Client: Which surface of the target does this nanobody cover?

Consultant: A mostly helical face, with adjoining loops, of a sulfurtransferase TusA family protein from Atopobiaceae.

Client: Here is the target sequence: METLDARGLSCPEPVVMMSRALEKKPDFCRMVVDAPAPRENVTRYAEHQGYQVSMSESDGEWTLDVTKA

And the starting binder: EVQLLESGGGEVQPGGSLRLSCAASGFTDSDYPMSWYRQAPGKQREWVSTILRGGETFYAESVKGRFTISRDNAKNTLYLQMSSLRAEDTAVYYCAKLIPGYVYTGKARVSWGQGTLVTVKP

Folding the sequences together gives this model.
């Protein structure tokens, strides 16, 4: 299992990373972000691609678990 | 190999509209993300908008609802329709193609155009 590390990256890089990760339609993808805008954009993108997103927060960072619906 | 040429900049009054164009050459069947950035005098270059593979679009909060990014695949041309322009939109606008890096590292290499100046004057 690979975790995509998007901490410290400015928009649009986190959502670009997610879009590339979902090109092969994986069953699961995980990303870590450290700001609200990437969190929201990546979540919206993944949901628009048909995935479910659950998130957990720790120390000002969010881990986004992206799973096939 | 990829060449980007912006056009459509100019002077406009507040509340006005402009459409920027970016002619891309050097790719024909790559649907990579493309973006607009801008840099105002004395400020850092900031992201404006992105269009992804498949057409999904994203906007900086400062331009949401006023700017529309679009792409004409037949012409390999990226557009930015700007409306309700304000003085703070004055900047050099750059077209950018995000060239894939390694997914695990998270960084894409960016190919930039020369920029086109937009000036919003009273």
């Amino acid at each position: 299992m690979e975790t995509l590390d998007a901490r410290g990256l400015s928009c649009p890089e986190p959502v670009v990373m997610m879009s590339r990760a979902l090109e092969k339609k994986p069953d699961f993808c995980r990303m870590v972000v450290d700001a609200p805008a990437p969190r929201e954009n990546v979540t919206r993108y993944a949901e628009h691609q048909g995935y479910q997103v659950s998130m957990s927060e720790s120390d000002g960072e969010w881990t986004l678990d992206v799973t096939k619906a | 190999e990829v060449q980007l040429l912006e056009s459509g900049g100019g002077e406009v009054q507040p509340g006005g509209s402009l459409r920027l164009s970016c002619a891309a050459s050097g790719f024909t069947d790559s649907d990579y993300p493309m973006s607009w950035y801008r840099q105002a005098p004395g400020k850092q270059r900031e992201w404006v908008s992105t269009i992804l593979r498949g057409g999904e679009t994203f906007y900086a909060e400062s331009v949401k609802g006023r700017f529309t990014i679009s792409r004409d695949n037949a012409k390999n041309t990226l557009y930015l329709q700007m409306s309700s322009l304000r003085a703070e939109d004055t900047a050099v606008y750059y077209c950018a193609k995000l060239i894939p890096g390694y997914v695990y590292t998270g960084k894409a290499r960016v190919s930039w155009g020369q920029g086109t100046l937009v000036t919003v004057k009273p």

Consultant: Numbering runs sequentially along each chain, without an antibody scheme. Every verdict on binding is a prediction from a modelled interface, with structures and outcomes alike computed rather than measured.

Client: What does Lys107Arg, in the binder's CDR3, do?

Consultant: The modelled interface is essentially unchanged. Lysine and arginine are both long and positive, and each only grazes target Leu9 and Glu13. The starting design remains the current lead.

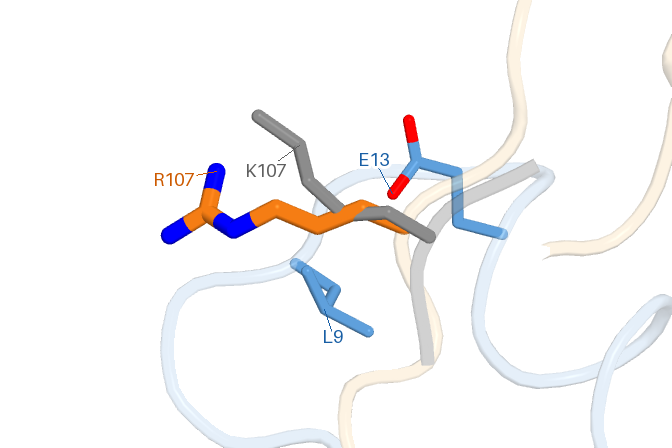
Lys107Arg near target Leu9 and Glu13, with the old side chain gray, the new one orange and target residues blue. Only one of the repeated predictions is pictured each time, with dashes for its possible hydrogen bonds; the discussion ignores those that don't recur across predictions.

Client: And Pro33Lys, in CDR1?

Consultant: The modelled interface deteriorates sharply. Proline rests against target Val16, while the variant has no reliable pose. A long, charged side chain probably suits this nonpolar spot poorly.

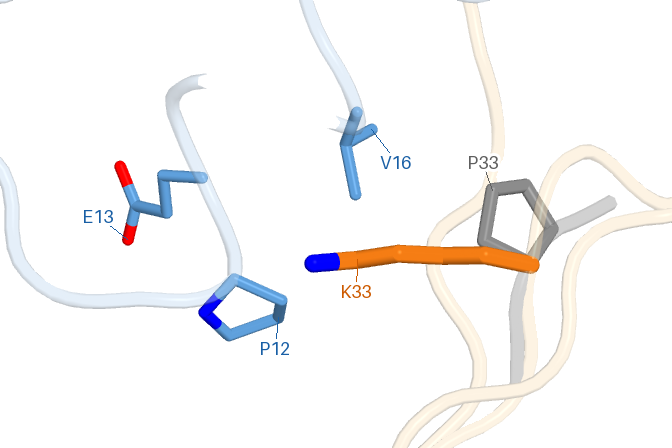
Pro33Lys overlaid on the earlier pose, with target Pro12, Glu13 and Val16.

Client: How about Phe58Gln in CDR2 with Pro100Gln in CDR3?

Consultant: Together they cause a large deterioration in the model. Phe58 lies against target Val15, Asn41, Arg44 and Tyr45, and Pro100 against target Arg20. The variant cannot be placed with confidence. Losing nonpolar packing is a plausible cause, but neither edit is isolated.

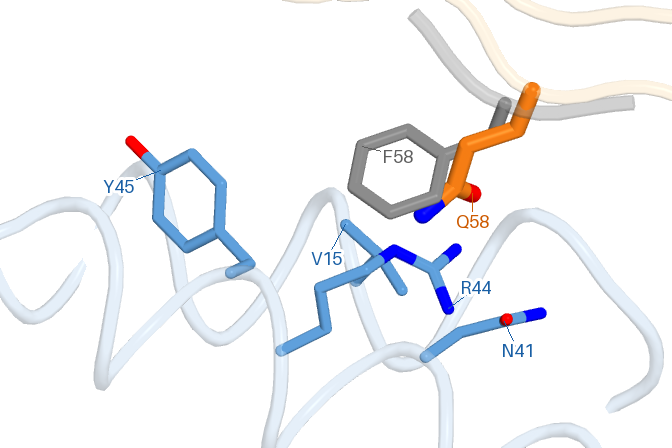
Phe58Gln with target Val15, Asn41, Arg44 and Tyr45.

Client: What about Phe58Trp alone?

Consultant: The modelled interface deteriorates badly, and no dependable pose emerges. Tryptophan is aromatic too, so the site among those helical target residues seems to need phenylalanine's particular size and shape.

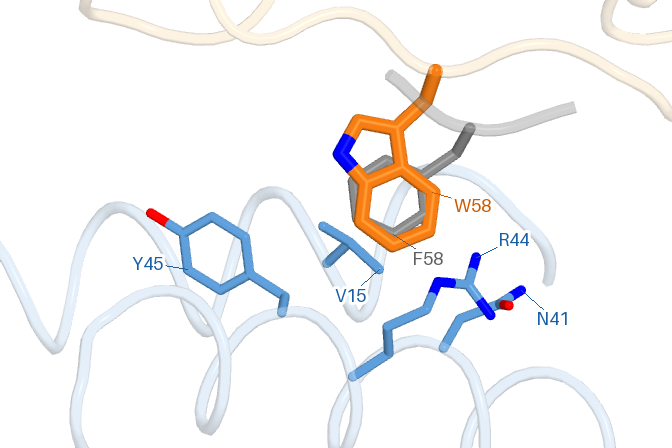
Phe58Trp with target Val15, Asn41, Arg44 and Tyr45.

Client: What comes of Val103Leu with Tyr104Ser, both in CDR3?

Consultant: This pair makes the modelled interface deteriorate. In the current lead, Val103 meets target Arg20 and Tyr104 meets target Glu2; the variant's contacts are uncertain. Leucine adds bulk and serine removes a ring, and either could be responsible.

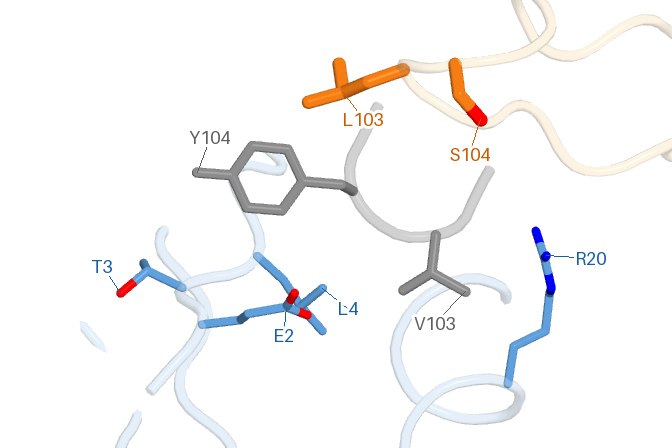
Val103Leu and Tyr104Ser overlaid on the earlier pose, with target Glu2, Thr3, Leu4 and Arg20.

Client: And Arg53His in CDR2 with Val103Met?

Consultant: The modelled interface holds about level. Histidine gives up arginine's salt bridge to target Glu23 and finds no lasting partner, while methionine leans on target Met17 where valine meets Arg20. The edits may each matter little, or may cancel. Neither is kept.

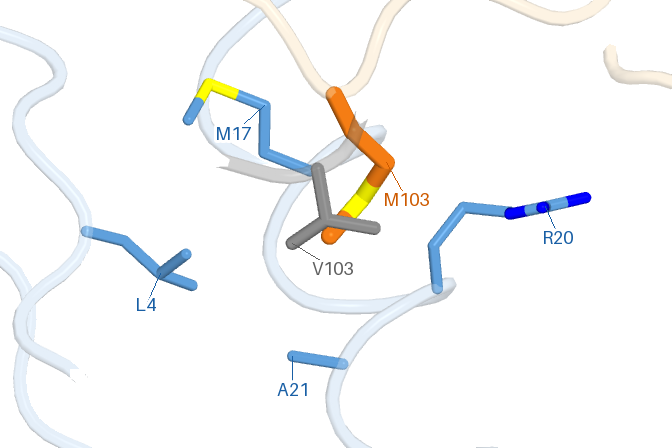
Val103Met with target Leu4, Met17, Arg20 and Ala21.

Client: How does Phe58Asp fare alongside Pro100Gln?

Consultant: There is a steep deterioration of the modelled interface, with no trustworthy pose. Aspartate might seem a partner for target Arg44, but it cannot supply the ring's broad packing surface. Pro100Gln also alters a contact with target Arg20, so the blame cannot be divided.

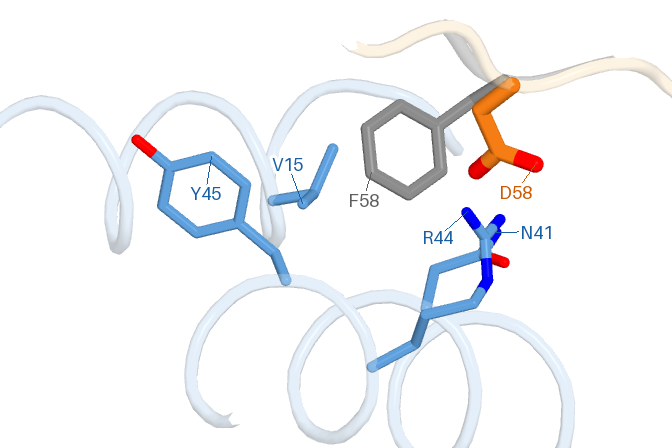
Phe58Asp overlaid on the earlier pose, with target Val15, Asn41, Arg44 and Tyr45.

Client: What happens with Glu56Thr, in CDR2?

Consultant: The modelled interface deteriorates. Glutamate forms a salt bridge with target Arg44, lies against Tyr45 and His48, and hydrogen-bonds to that histidine. Threonine retains only Tyr45, presumably because it is shorter and uncharged. A new contact between binder Tyr102 and target Arg20 does not make up the difference.

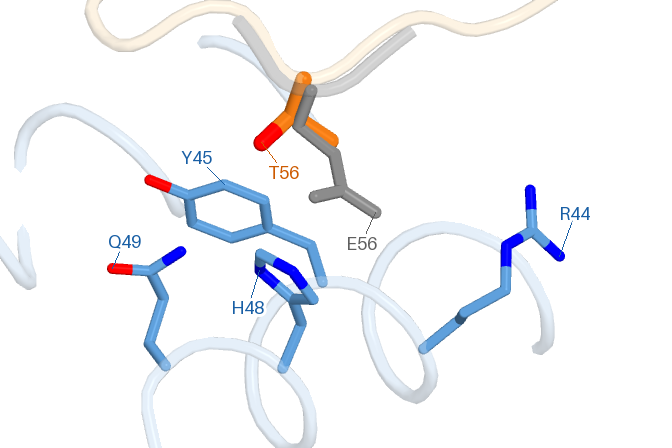
Glu56Thr with target Arg44, Tyr45, His48 and Gln49.

Client: And Pro33Leu?

Consultant: The modelled interface deteriorates severely, leaving no credible pose. Since nonpolar leucine fails as lysine does, charge alone is an unlikely explanation. Proline's compactness beside target Val16, or its restraint on the loop, may be what counts.

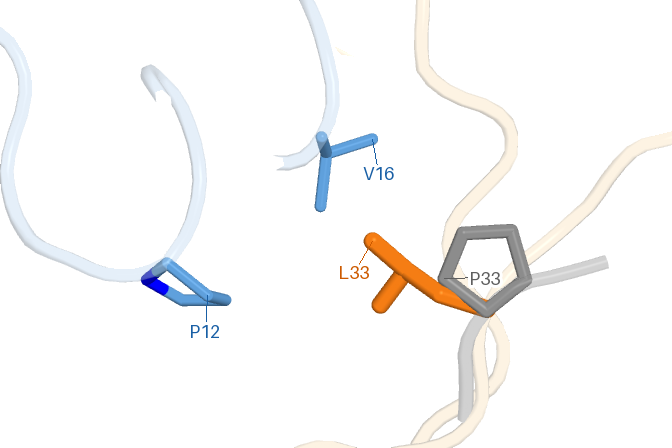
Pro33Leu overlaid on the earlier pose, with target Pro12 and Val16.

Client: What does Ala108Leu do in CDR3?

Consultant: It improves the modelled interface, and this variant becomes the current lead. Alanine scarcely reaches target Glu13, whereas leucine settles against it, plausibly using the nonpolar stretch of glutamate's side chain. The gain comes even though binder Pro33 loses contact with target Val16.

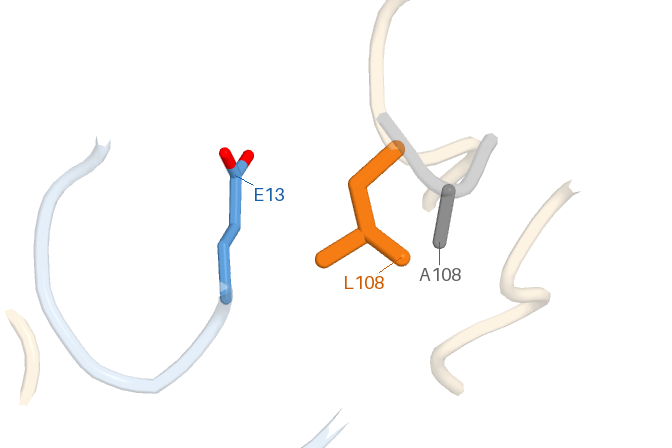
Ala108Leu with target Glu13.

Client: From there, what about Glu56Leu with Leu108Lys?

Consultant: The modelled interface deteriorates greatly. Leu56 still touches target Tyr45 and His48, but cannot make glutamate's salt bridge or hydrogen bond. Lys108 loses leucine's hold on target Glu13 and forms no steady pairing, despite the opposite charge. Both losses may contribute.

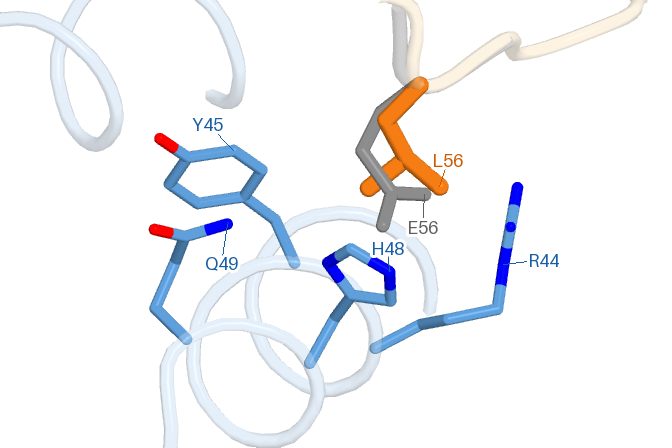
Glu56Leu with target Arg44, Tyr45, His48 and Gln49.

Client: And Thr57Leu, in CDR2?

Consultant: Little changes in the modelled interface, so threonine stays. Either residue hydrogen-bonds to target Arg44 through the binder's backbone, which probably explains why the swap is tolerated.

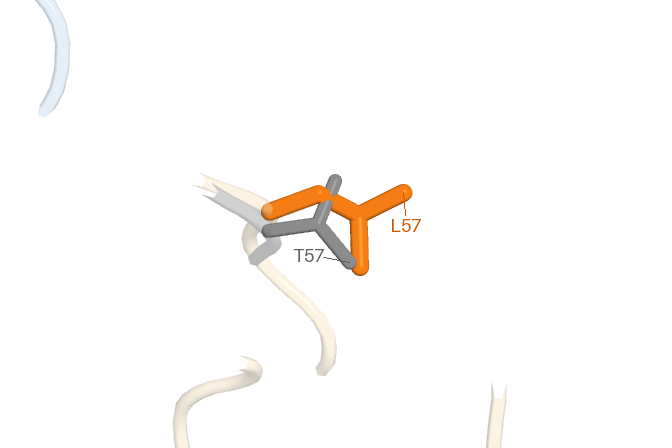
Thr57Leu, with no target residue close enough to draw.

Client: How does Pro100Leu turn out?

Consultant: The modelled interface improves, and the edit is carried forward. In the current lead, proline touches target Val16 and Arg20; leucine keeps these and adds Met17. Binder Leu52 also gains contact with target Val16, and binder Val103 with target Arg20 and Ala21. A longer nonpolar side chain appears to cover this helix more fully.

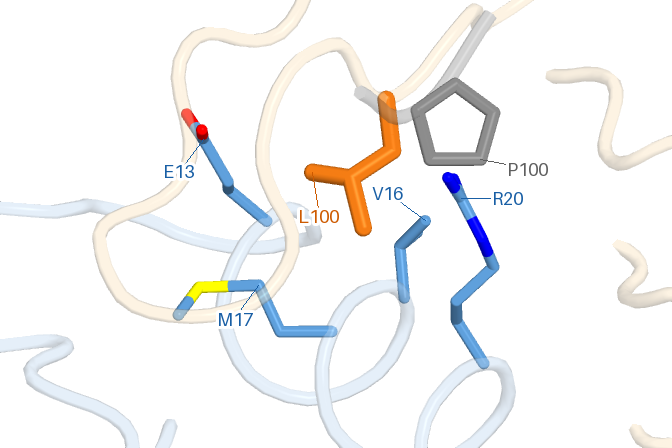
Pro100Leu with target Glu13, Val16, Met17 and Arg20.

Client: What about Tyr104Trp with Thr105Asn, in CDR3?

Consultant: This trial brings a deterioration of the modelled interface. Tyr104 rests on target Glu2, hydrogen-bonds to it, and pairs backbone to backbone with target Asp5. Thr105 only brushes target Asp5, Leu9 and Met17. Neither replacement keeps a steady contact.

Elsewhere, binder Glu56 loses its salt bridge, and binder Leu100 and Val103 lose packing against target Arg20 and Ala21, respectively. That suggests a wider shift, which cannot be assigned to either edit alone.

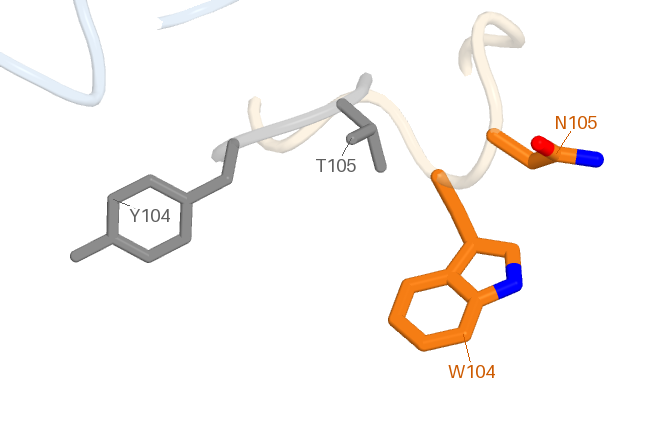
Tyr104Trp and Thr105Asn, with the old binder overlaid on the new pose and no target residue close enough to draw.

Client: And Leu98Trp, also in CDR3?

Consultant: The modelled interface deteriorates. Leucine only skims target Pro12 and Val16, while tryptophan presses against both and Glu13. Binder Pro33, Leu52 and Arg53 gain packing too. However, binder Leu100 loses target Met17, and binder Tyr104 loses its hydrogen bonds to target Glu2 and Asp5. The big ring may gain local contact by displacing the rest of CDR3.

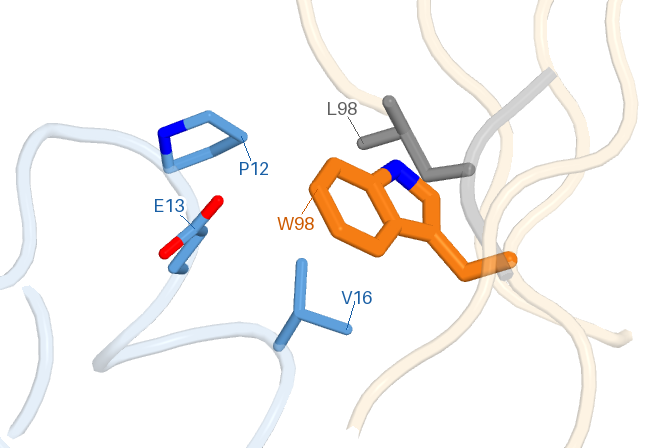
Leu98Trp with target Pro12, Glu13 and Val16.

Client: What follows from Asp29Val in CDR1 with Gly101Leu in CDR3?

Consultant: The modelled interface improves, and both edits join the current lead. Neither position steadily touches the target, before or after. Binder Pro33 regains target Val16, while binder Glu56 loses packing against target His48, binder Val103 loses target Ala21, and binder Lys107 loses a backbone hydrogen bond to target Glu13. These contacts do not explain the gain, and neither edit can be credited alone.

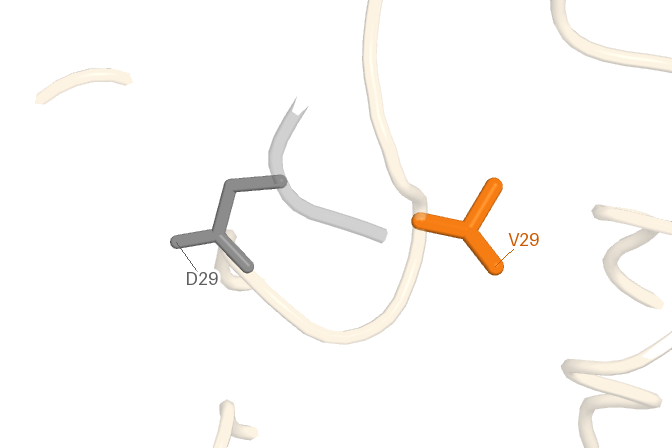
Asp29Val, with the old binder overlaid on the new pose and no target residue close enough to draw.

Client: Which design is best overall?

Consultant: The one carrying Asp29Val, Pro100Leu, Gly101Leu and Ala108Leu. Its interface is confidently modelled and predicted to be far better than the starting one. Its sequence is: EVQLLESGGGEVQPGGSLRLSCAASGFTVSDYPMSWYRQAPGKQREWVSTILRGGETFYAESVKGRFTISRDNAKNTLYLQMSSLRAEDTAVYYCAKLILLYVYTGKLRVSWGQGTLVTVKP

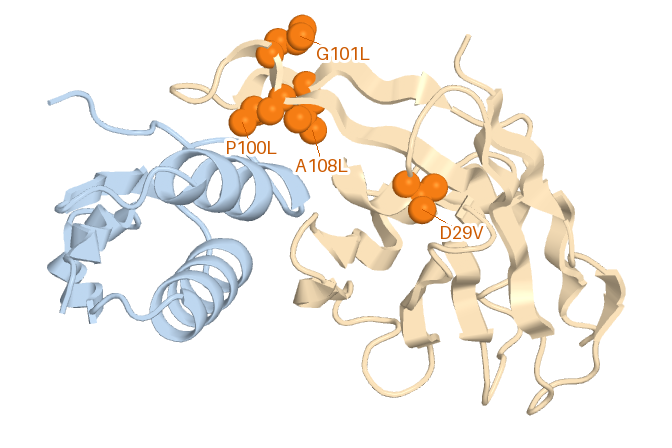
The whole final complex, with the target pale blue, the binder pale orange and side chains that differ from the start as orange spheres.

Client: So what does this target want from a binder?

Consultant: The predictions favor well-fitted nonpolar side chains over its helices: binder Phe58 against target Val15, Asn41, Arg44 and Tyr45, compact Pro33 beside target Val16, Leu100 across target Val16, Met17 and Arg20, and Leu108 against target Glu13. Binder Trp47, Thr50 and Leu52 add packing, though no trial tests them.

Around that core, they favor glutamate at binder position 56, although in the best design it touches target Tyr45 and hydrogen-bonds to Gln49, without the earlier salt bridge. They also favor keeping Tyr104 along the target's N-terminal stretch and including Val29 with Leu101, though that evidence comes only from paired edits.

They disfavor longer side chains at binder position 33, tryptophan at 58 or 98 and, at least alongside Pro100Gln, polar replacements for Phe58. Extra bulk appears to help where it fits, but not where it unsettles the rest of CDR3.